The target is a DUF3800 domain-containing protein from Adlercreutzia.

Target sequence: MRLLSCFTDEAGAQDMAAGYYLTALVFHDQSKELAQYIGPYLDRLSLEGLADIPFHGVDLIHGHGDYEGISPEKRKRHLIAFSMFVRTLPITYRVFSYERAYTEDRDRLEARLRKDIIDFVFDRLDDFRLYDRVAIYYDGGQEAVTASLHGAFDYALARSAAVYKPLSHQEKRLAQAADYLCTVGLAERRYERGDVSASYRRFFGTRRNFRQNFLKQVRRKLA

Starting binder: NDIEDTLFFLEMLKKFLKYLFRKFRKNGGKDSAYFKEFMQVLKDLRETTRELRREIREARERQ

Computed backbone of the complex, before any changes:
């Protein structure tokens, strides 16, 4: 039995008026072990004196949630460590991004997003049909994405798709990778538009620094 | 809304028909699993189109 995991995350849902909405899909062939990549990441965190904080890009950049009280310098070390971890993972990913023309109208956004997801799945159906089952993971707030993926995979793979919440440590790591890739996608839009805050510049640097050290490092993983 | 959901299902079926027909042709056009699957998806498309027409008619009658 060949099993595929698909992890979803979104950015901009709470701030649709900011003019960006993104969703990330991360794909992992379950036959590819993750322990060999997680171990070195945890070792690096220990060596750097960093706690094992579940990655969350928005909270990391702004010093909120689990990152509250952690200095910007330590938060940048967390970002770099996690970016190197994602770079090693045996995954592929896809980011869908939408700007002001879509983000000001929820129904228009959802219609376009559903269409783009269907196009993506069926354009790559040869690859997806190599799998016997697809497990779709989400952590709330991506109902349109999840429903579209479930419908497409369930029909195209003869009811071999199901939706879950992440429960294992490995599943949570891949959900965090989706959060990271969505954060990088949002940063890409902001740098392209010249809409980069002091917080973004602190963590990602110049447009060239961001492109070289973050964006290009995951380019070969694009699905 | 039922019409929007039916329209998305139709879009998916059209994409799937294109895929299956392409695979059928690539395999020499013989009685293959792709052709059988194509015919089943075509049947689903016809049923879904009928459902869409019914939904549109019912929505007009409520106005």
């Amino acid at each position: 039995m060949r099993l595929l995991s698909c992890f979803t995350d979104e950015a901009g849902a709470q701030d649709m008026a900011a003019g960006y909405y993104l969703t990330a899909l991360v794909f992992h062939d379950q036959s590819k072990e993750l322990a060999q990549y997680i171990g070195p990441y945890l070792d690096r965190l220990s060596l750097e004196g960093l706690a094992d904080i579940p990655f969350h890009g928005v909270d990391l950049i702004h010093g909120h949630g689990d990152y509250e009280g952690i200095s910007p310098e330590k938060r940048k070390r967390h970002l770099i460590a996690f970016s190197m971890f994602v770079r090693t993972l045996p995954i592929t990913y896809r980011v869908f991004s939408y700007e002001r023309a879509y983000t000001e109208d929820r129904d228009r956004l959802e219609a376009r997003l559903r269409k783009d997801i269907i196009d993506f799945v069926f354009d790559r159906l040869d690859d997806f049909r190599l799998y016997d089952r697809v497990a779709i993971y989400y952590d709330g707030g991506q109902e349109a994405v999840t429903a579209s993926l479930h419908g497409a995979f369930d029909y195209a793979l003869a009811r071999s798709a199901a939706v879950y919440k992440p429960l294992s440590h490995q599943e949570k790591r891949l959900a965090q990778a989706a959060d990271y890739l969505c954060t990088v996608g949002l940063a890409e839009r902001r740098y392209e538009r010249g809409d980069v805050s002091a917080s973004y510049r602190r963590f990602f640097g110049t447009r060239r620094n961001f492109r070289q050290n973050f964006l290009k490092q995951v380019r070969r993983k694009l699905a | 809304n039922d019409i929007e959901d039916t329209l998305f299902f139709l879009e998916m079926l059209k994409k799937f028909l294109k895929y299956l027909f392409r695979k059928f042709r690539k395999n020499g056009g013989k009685d293959s699993a792709y052709f059988k699957e194509f015919m089943q998806v075509l049947k689903d498309l016809r049923e879904t189109t009928r459902e869409l027409r019914r939904e549109i008619r019912e929505a007009r009658e409520r106005q």

All structures and binding effects here come from computation, not from measurement.

Q: What does F8->L do in the binder's first helix?

A: Predicted affinity falls, and the starting design remains the baseline. F8 rests against the target's R114 and I118, whereas the leucine variant cannot be placed reliably. Leucine is also hydrophobic, so the ring's broad, flat face may be what matters.

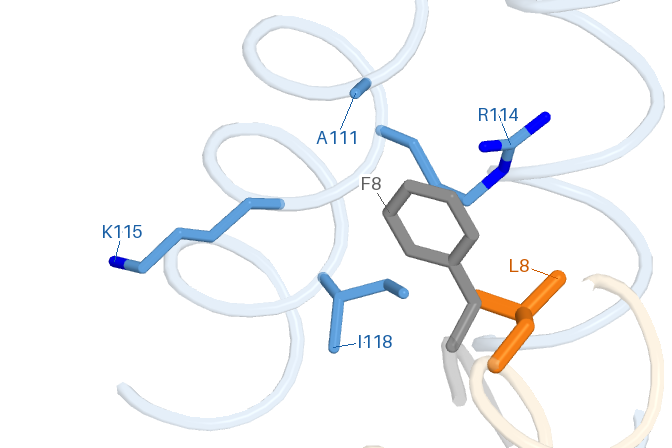
F8->L, with the old side chain gray, the new one orange, and target residues A111, R114, K115 and I118 blue. Each close-up shows one of several predicted models, with close polar atoms joined by dashes; only those that persist from model to model count as bonds in the text.

Q: Farther along that helix, how does L20->I fare?

A: It is predicted to be neutral and is not kept. L20 only grazes target R129, while I20 meets the target's P40 and T88 because the binder docks differently. That arrangement brings no computed advantage.

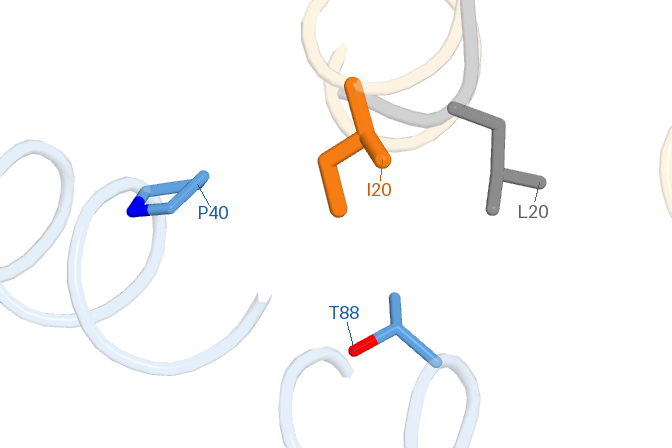
L20->I near target P40 and T88, with the old binder superimposed on the new pose.

Q: What about F16->V, in the middle of the helix?

A: Predicted binding is far weaker, so F16 stays. Its ring lies against a hydrophobic patch formed by the target's F122, L125, Y155 and A156. With valine, no convincing complex emerges; the short, branched side chain probably cannot reach across this patch.

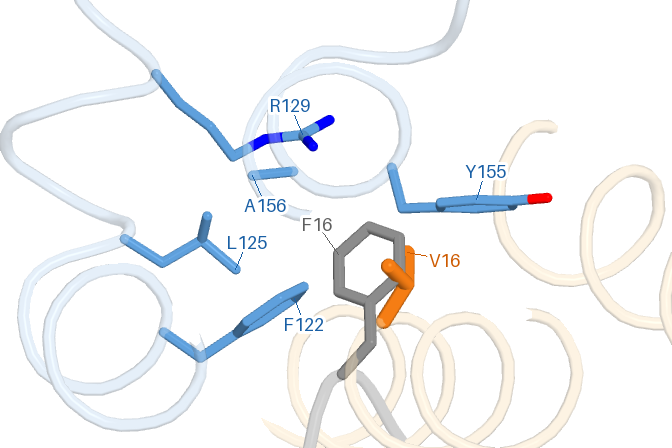
F16->V among target F122, L125, R129, Y155 and A156.

Q: Near the binder's N-terminus, what follows from E4->I?

A: Predicted affinity rises, and this design becomes the baseline. E4 has no consistent partner on the target, while I4 brushes target R114. Binder D44, on the second helix, also gains packing against target Y155. The new contact at position 4 is too light to explain the gain fully.

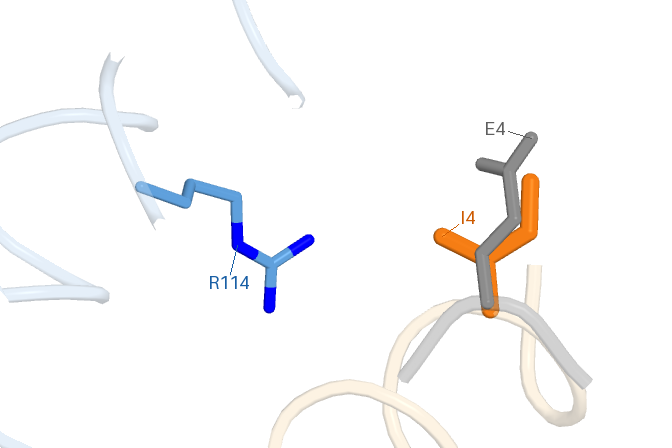
E4->I beside target R114.

Q: With I4 in place, what does F16->W do?

A: It makes the design much less likely to bind, by the model, and is dropped. Phenylalanine's fit against the target patch around F122 and Y155 gives way to an uncertain placement. Tryptophan is aromatic too, but may be too bulky and rigid here.

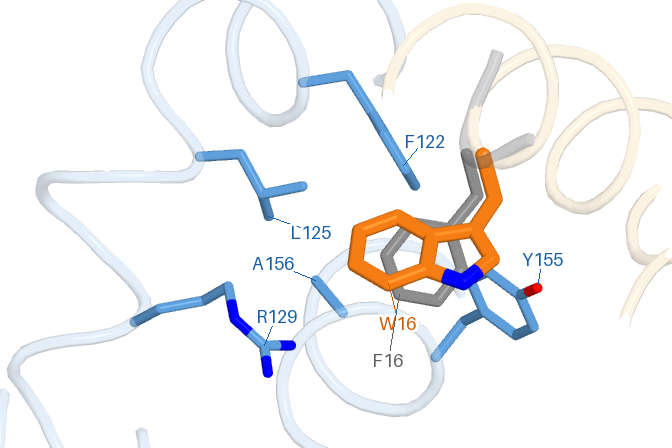
F16->W with target F122, L125, R129, Y155 and A156.

Q: One position earlier, what is the effect of K15->V?

A: Predicted affinity falls sharply, and the baseline stands. K15 lies along the target's I118 and F122 and forms a salt bridge with its D119. Valine offers neither the reach nor the charge, which may be why no dependable binding mode appears.

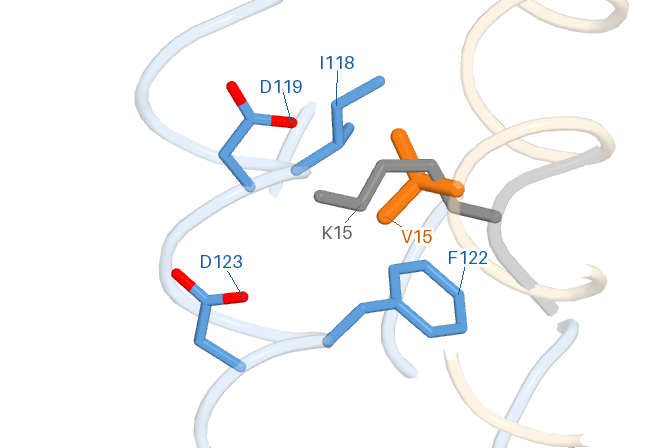
K15->V facing target I118, D119, F122 and D123.

Q: And a polar side chain there, K15->N?

A: This substitution is predicted to be strongly deleterious, so K15 stays. Asparagine can form hydrogen bonds but cannot replace the salt bridge to target D119, and the docking is again uncertain. Polarity alone seems insufficient, though these rounds do not separate length from charge.

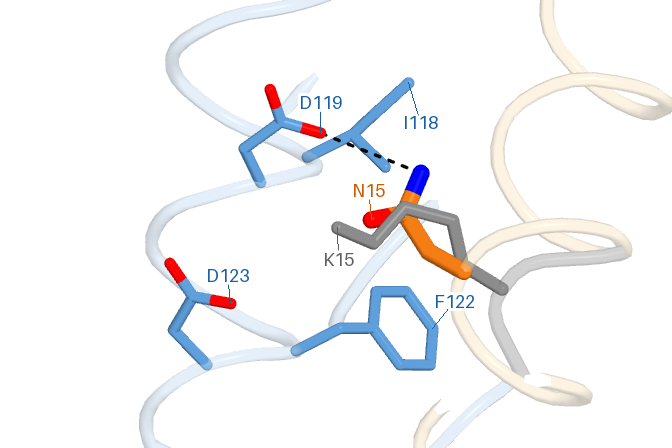
K15->N facing target I118, D119, F122 and D123.

Q: What happens when F8->Y adds a hydroxyl to the binder's ring?

A: Predicted binding is much weaker, and the change is discarded. In this baseline F8 sits against target A111 and R114; the tyrosine variant has no trustworthy placement. Its hydroxyl may crowd the site or be buried without a partner.

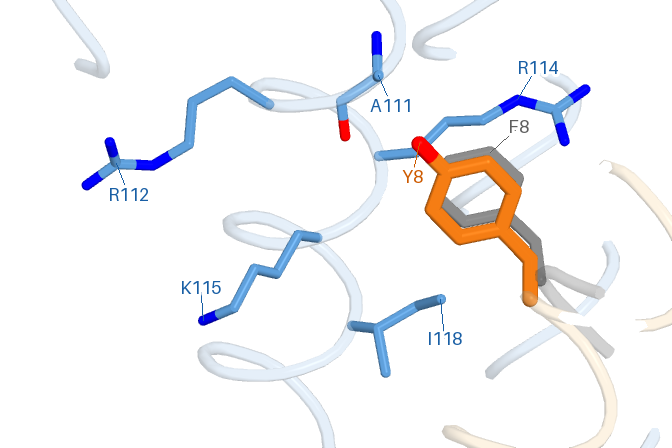
F8->Y near target A111, R112, R114, K115 and I118.

Q: How does the same change play out next door, as F9->Y?

A: It is expected to reduce affinity, so F9 remains. Either ring contacts target Y155, but binder D44 loses its packing against that residue. The hydroxyl perhaps disturbs how the two helices gather around it.

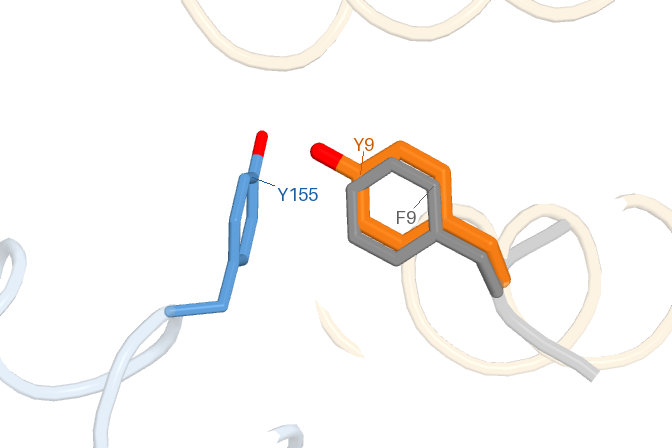
F9->Y beside target Y155.

Q: Back at binder position 16, what does F16->H bring?

A: Predicted affinity falls steeply, leaving the baseline unchanged. The model cannot settle on a complex. Histidine's smaller, more polar ring is probably a poor match for target F122, L125, Y155 and A156, which phenylalanine covers.

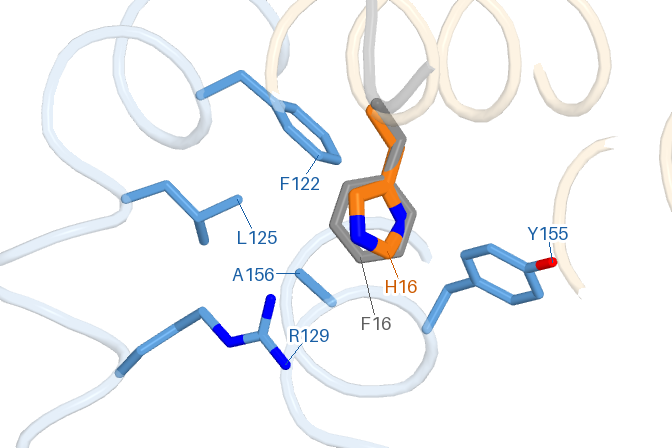
F16->H overlaid on the earlier design's pose, with target F122, L125, R129, Y155 and A156.

Q: A helical turn onward, how does Y19->R fare?

A: By the model, this variant is far less likely to bind, and it is set aside. Y19 nestles against the target's L125, D126 and R129 and hydrogen-bonds to D126. Arginine could in principle pair with that aspartate, yet no reliable complex results. Loss of the ring and repulsion from R129 are plausible causes.

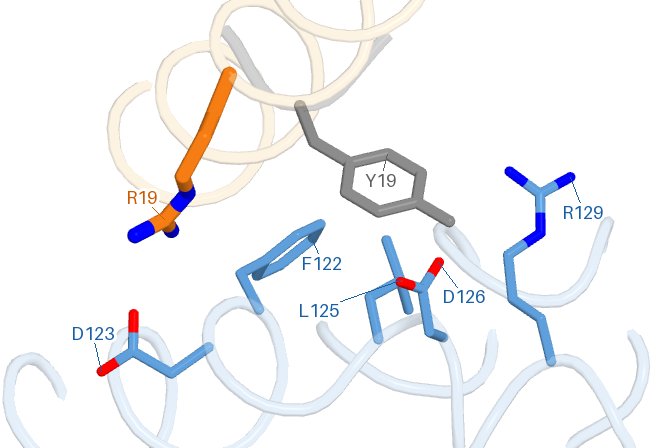
Y19->R overlaid on the earlier design's pose, with target F122, D123, L125, D126 and R129.

Q: Toward the end of the first helix, what does K23->N do?

A: Predicted binding is weaker, so K23 is retained. Lysine forms a salt bridge with target D126, which the shorter, neutral asparagine scarcely reaches. Losing that charge pair likely accounts for the cost.

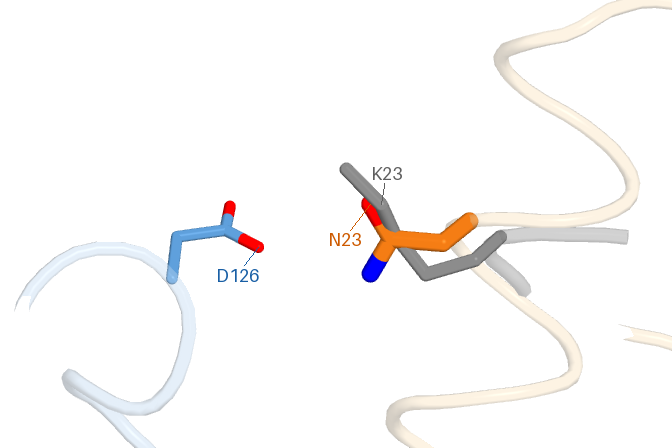
K23->N beside target D126.

Q: What comes of shortening a first-helix side chain with L13->V?

A: It is predicted to be beneficial, and V13 joins I4 in the baseline. Like leucine, valine contacts target Y155, but the surroundings shift. Binder F8, M12 and F16 gain packing against target I118, G151 and R129, respectively, while binder M12 and V41 lose theirs against Y155. The smaller residue may let the helix seat itself better.

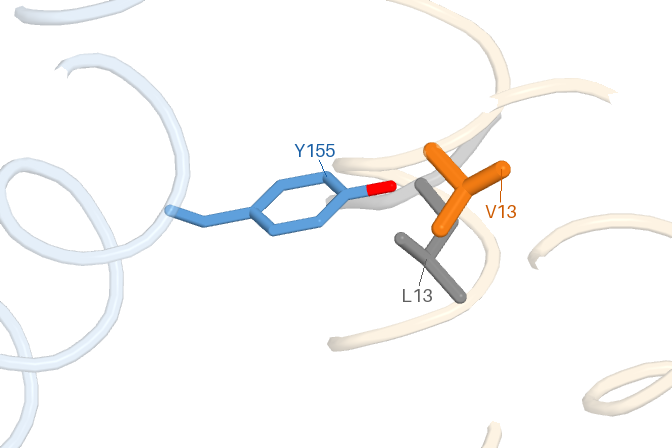
L13->V beside target Y155.

Q: On this baseline, what is the effect of F8->K?

A: It is expected to reduce affinity greatly and is not adopted. F8 now touches the target's A111, R114, K115 and I118, while the lysine variant finds no clear seat. Removing the ring and bringing a positive charge near R114 and K115 probably both hurt.

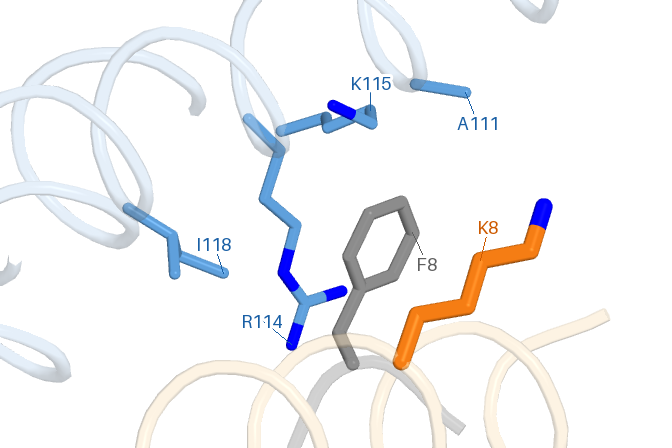
F8->K overlaid on the earlier design's pose, with target A111, R114, K115 and I118.

Q: And what does F16->M do in the binder?

A: Predicted binding is stronger, and M16 is carried forward. It reaches the same target residues as phenylalanine: F122, L125, R129, Y155 and A156. Binder M12 regains target Y155, and binder K15 gains packing against target I118. Meanwhile K15 loses a salt bridge to target D123, and binder D44 its packing against Y155. Long, nonpolar and flexible, methionine may mold to this patch as valine, tryptophan and histidine cannot.

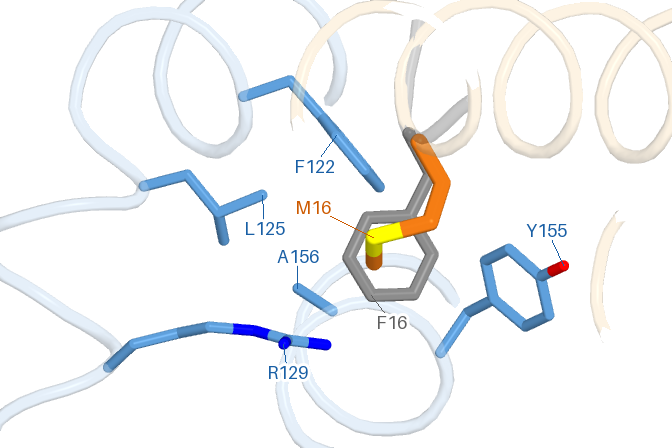
F16->M among target F122, L125, R129, Y155 and A156.

The best design overall is E4->I/L13->V/F16->M, with far stronger predicted binding than the start and a confidently modelled interface.

Final binder: NDIIDTLFFLEMVKKMLKYLFRKFRKNGGKDSAYFKEFMQVLKDLRETTRELRREIREARERQ

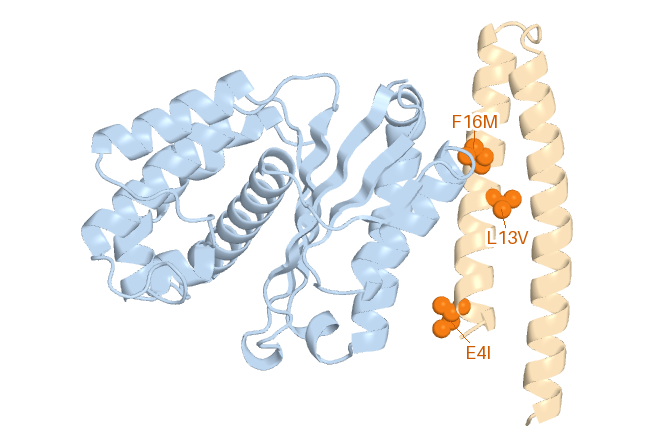
The final complex, with the target pale blue, the binder pale orange, and side chains that differ from the start as orange spheres.

For this target, the predictions favor a helix with a hydrophobic face flanked by charge pairs. Binder F8 covers target A111, R114, K115 and I118, while binder M12 and M16 cover the patch around target F122 and Y155. Position 16 does best with flexible methionine, then phenylalanine. Beside target Y155, the model prefers binder F9 to tyrosine and V13 to leucine; at the edge, it prefers I4 to glutamate.

Binder K15 and K23 supply long, positive side chains for target D119 and D126, and binder Y19 adds a ring and a hydrogen bond to D126. Binder D5, E37 and D44 make polar contacts with target R114, R129 and Y155, respectively, though these positions, like M12, go untested.

The predictions argue against leucine, tyrosine or lysine at binder position 8, against short, polar or oversized residues at 16, against arginine at 19, and against short, neutral replacements for K15 or K23.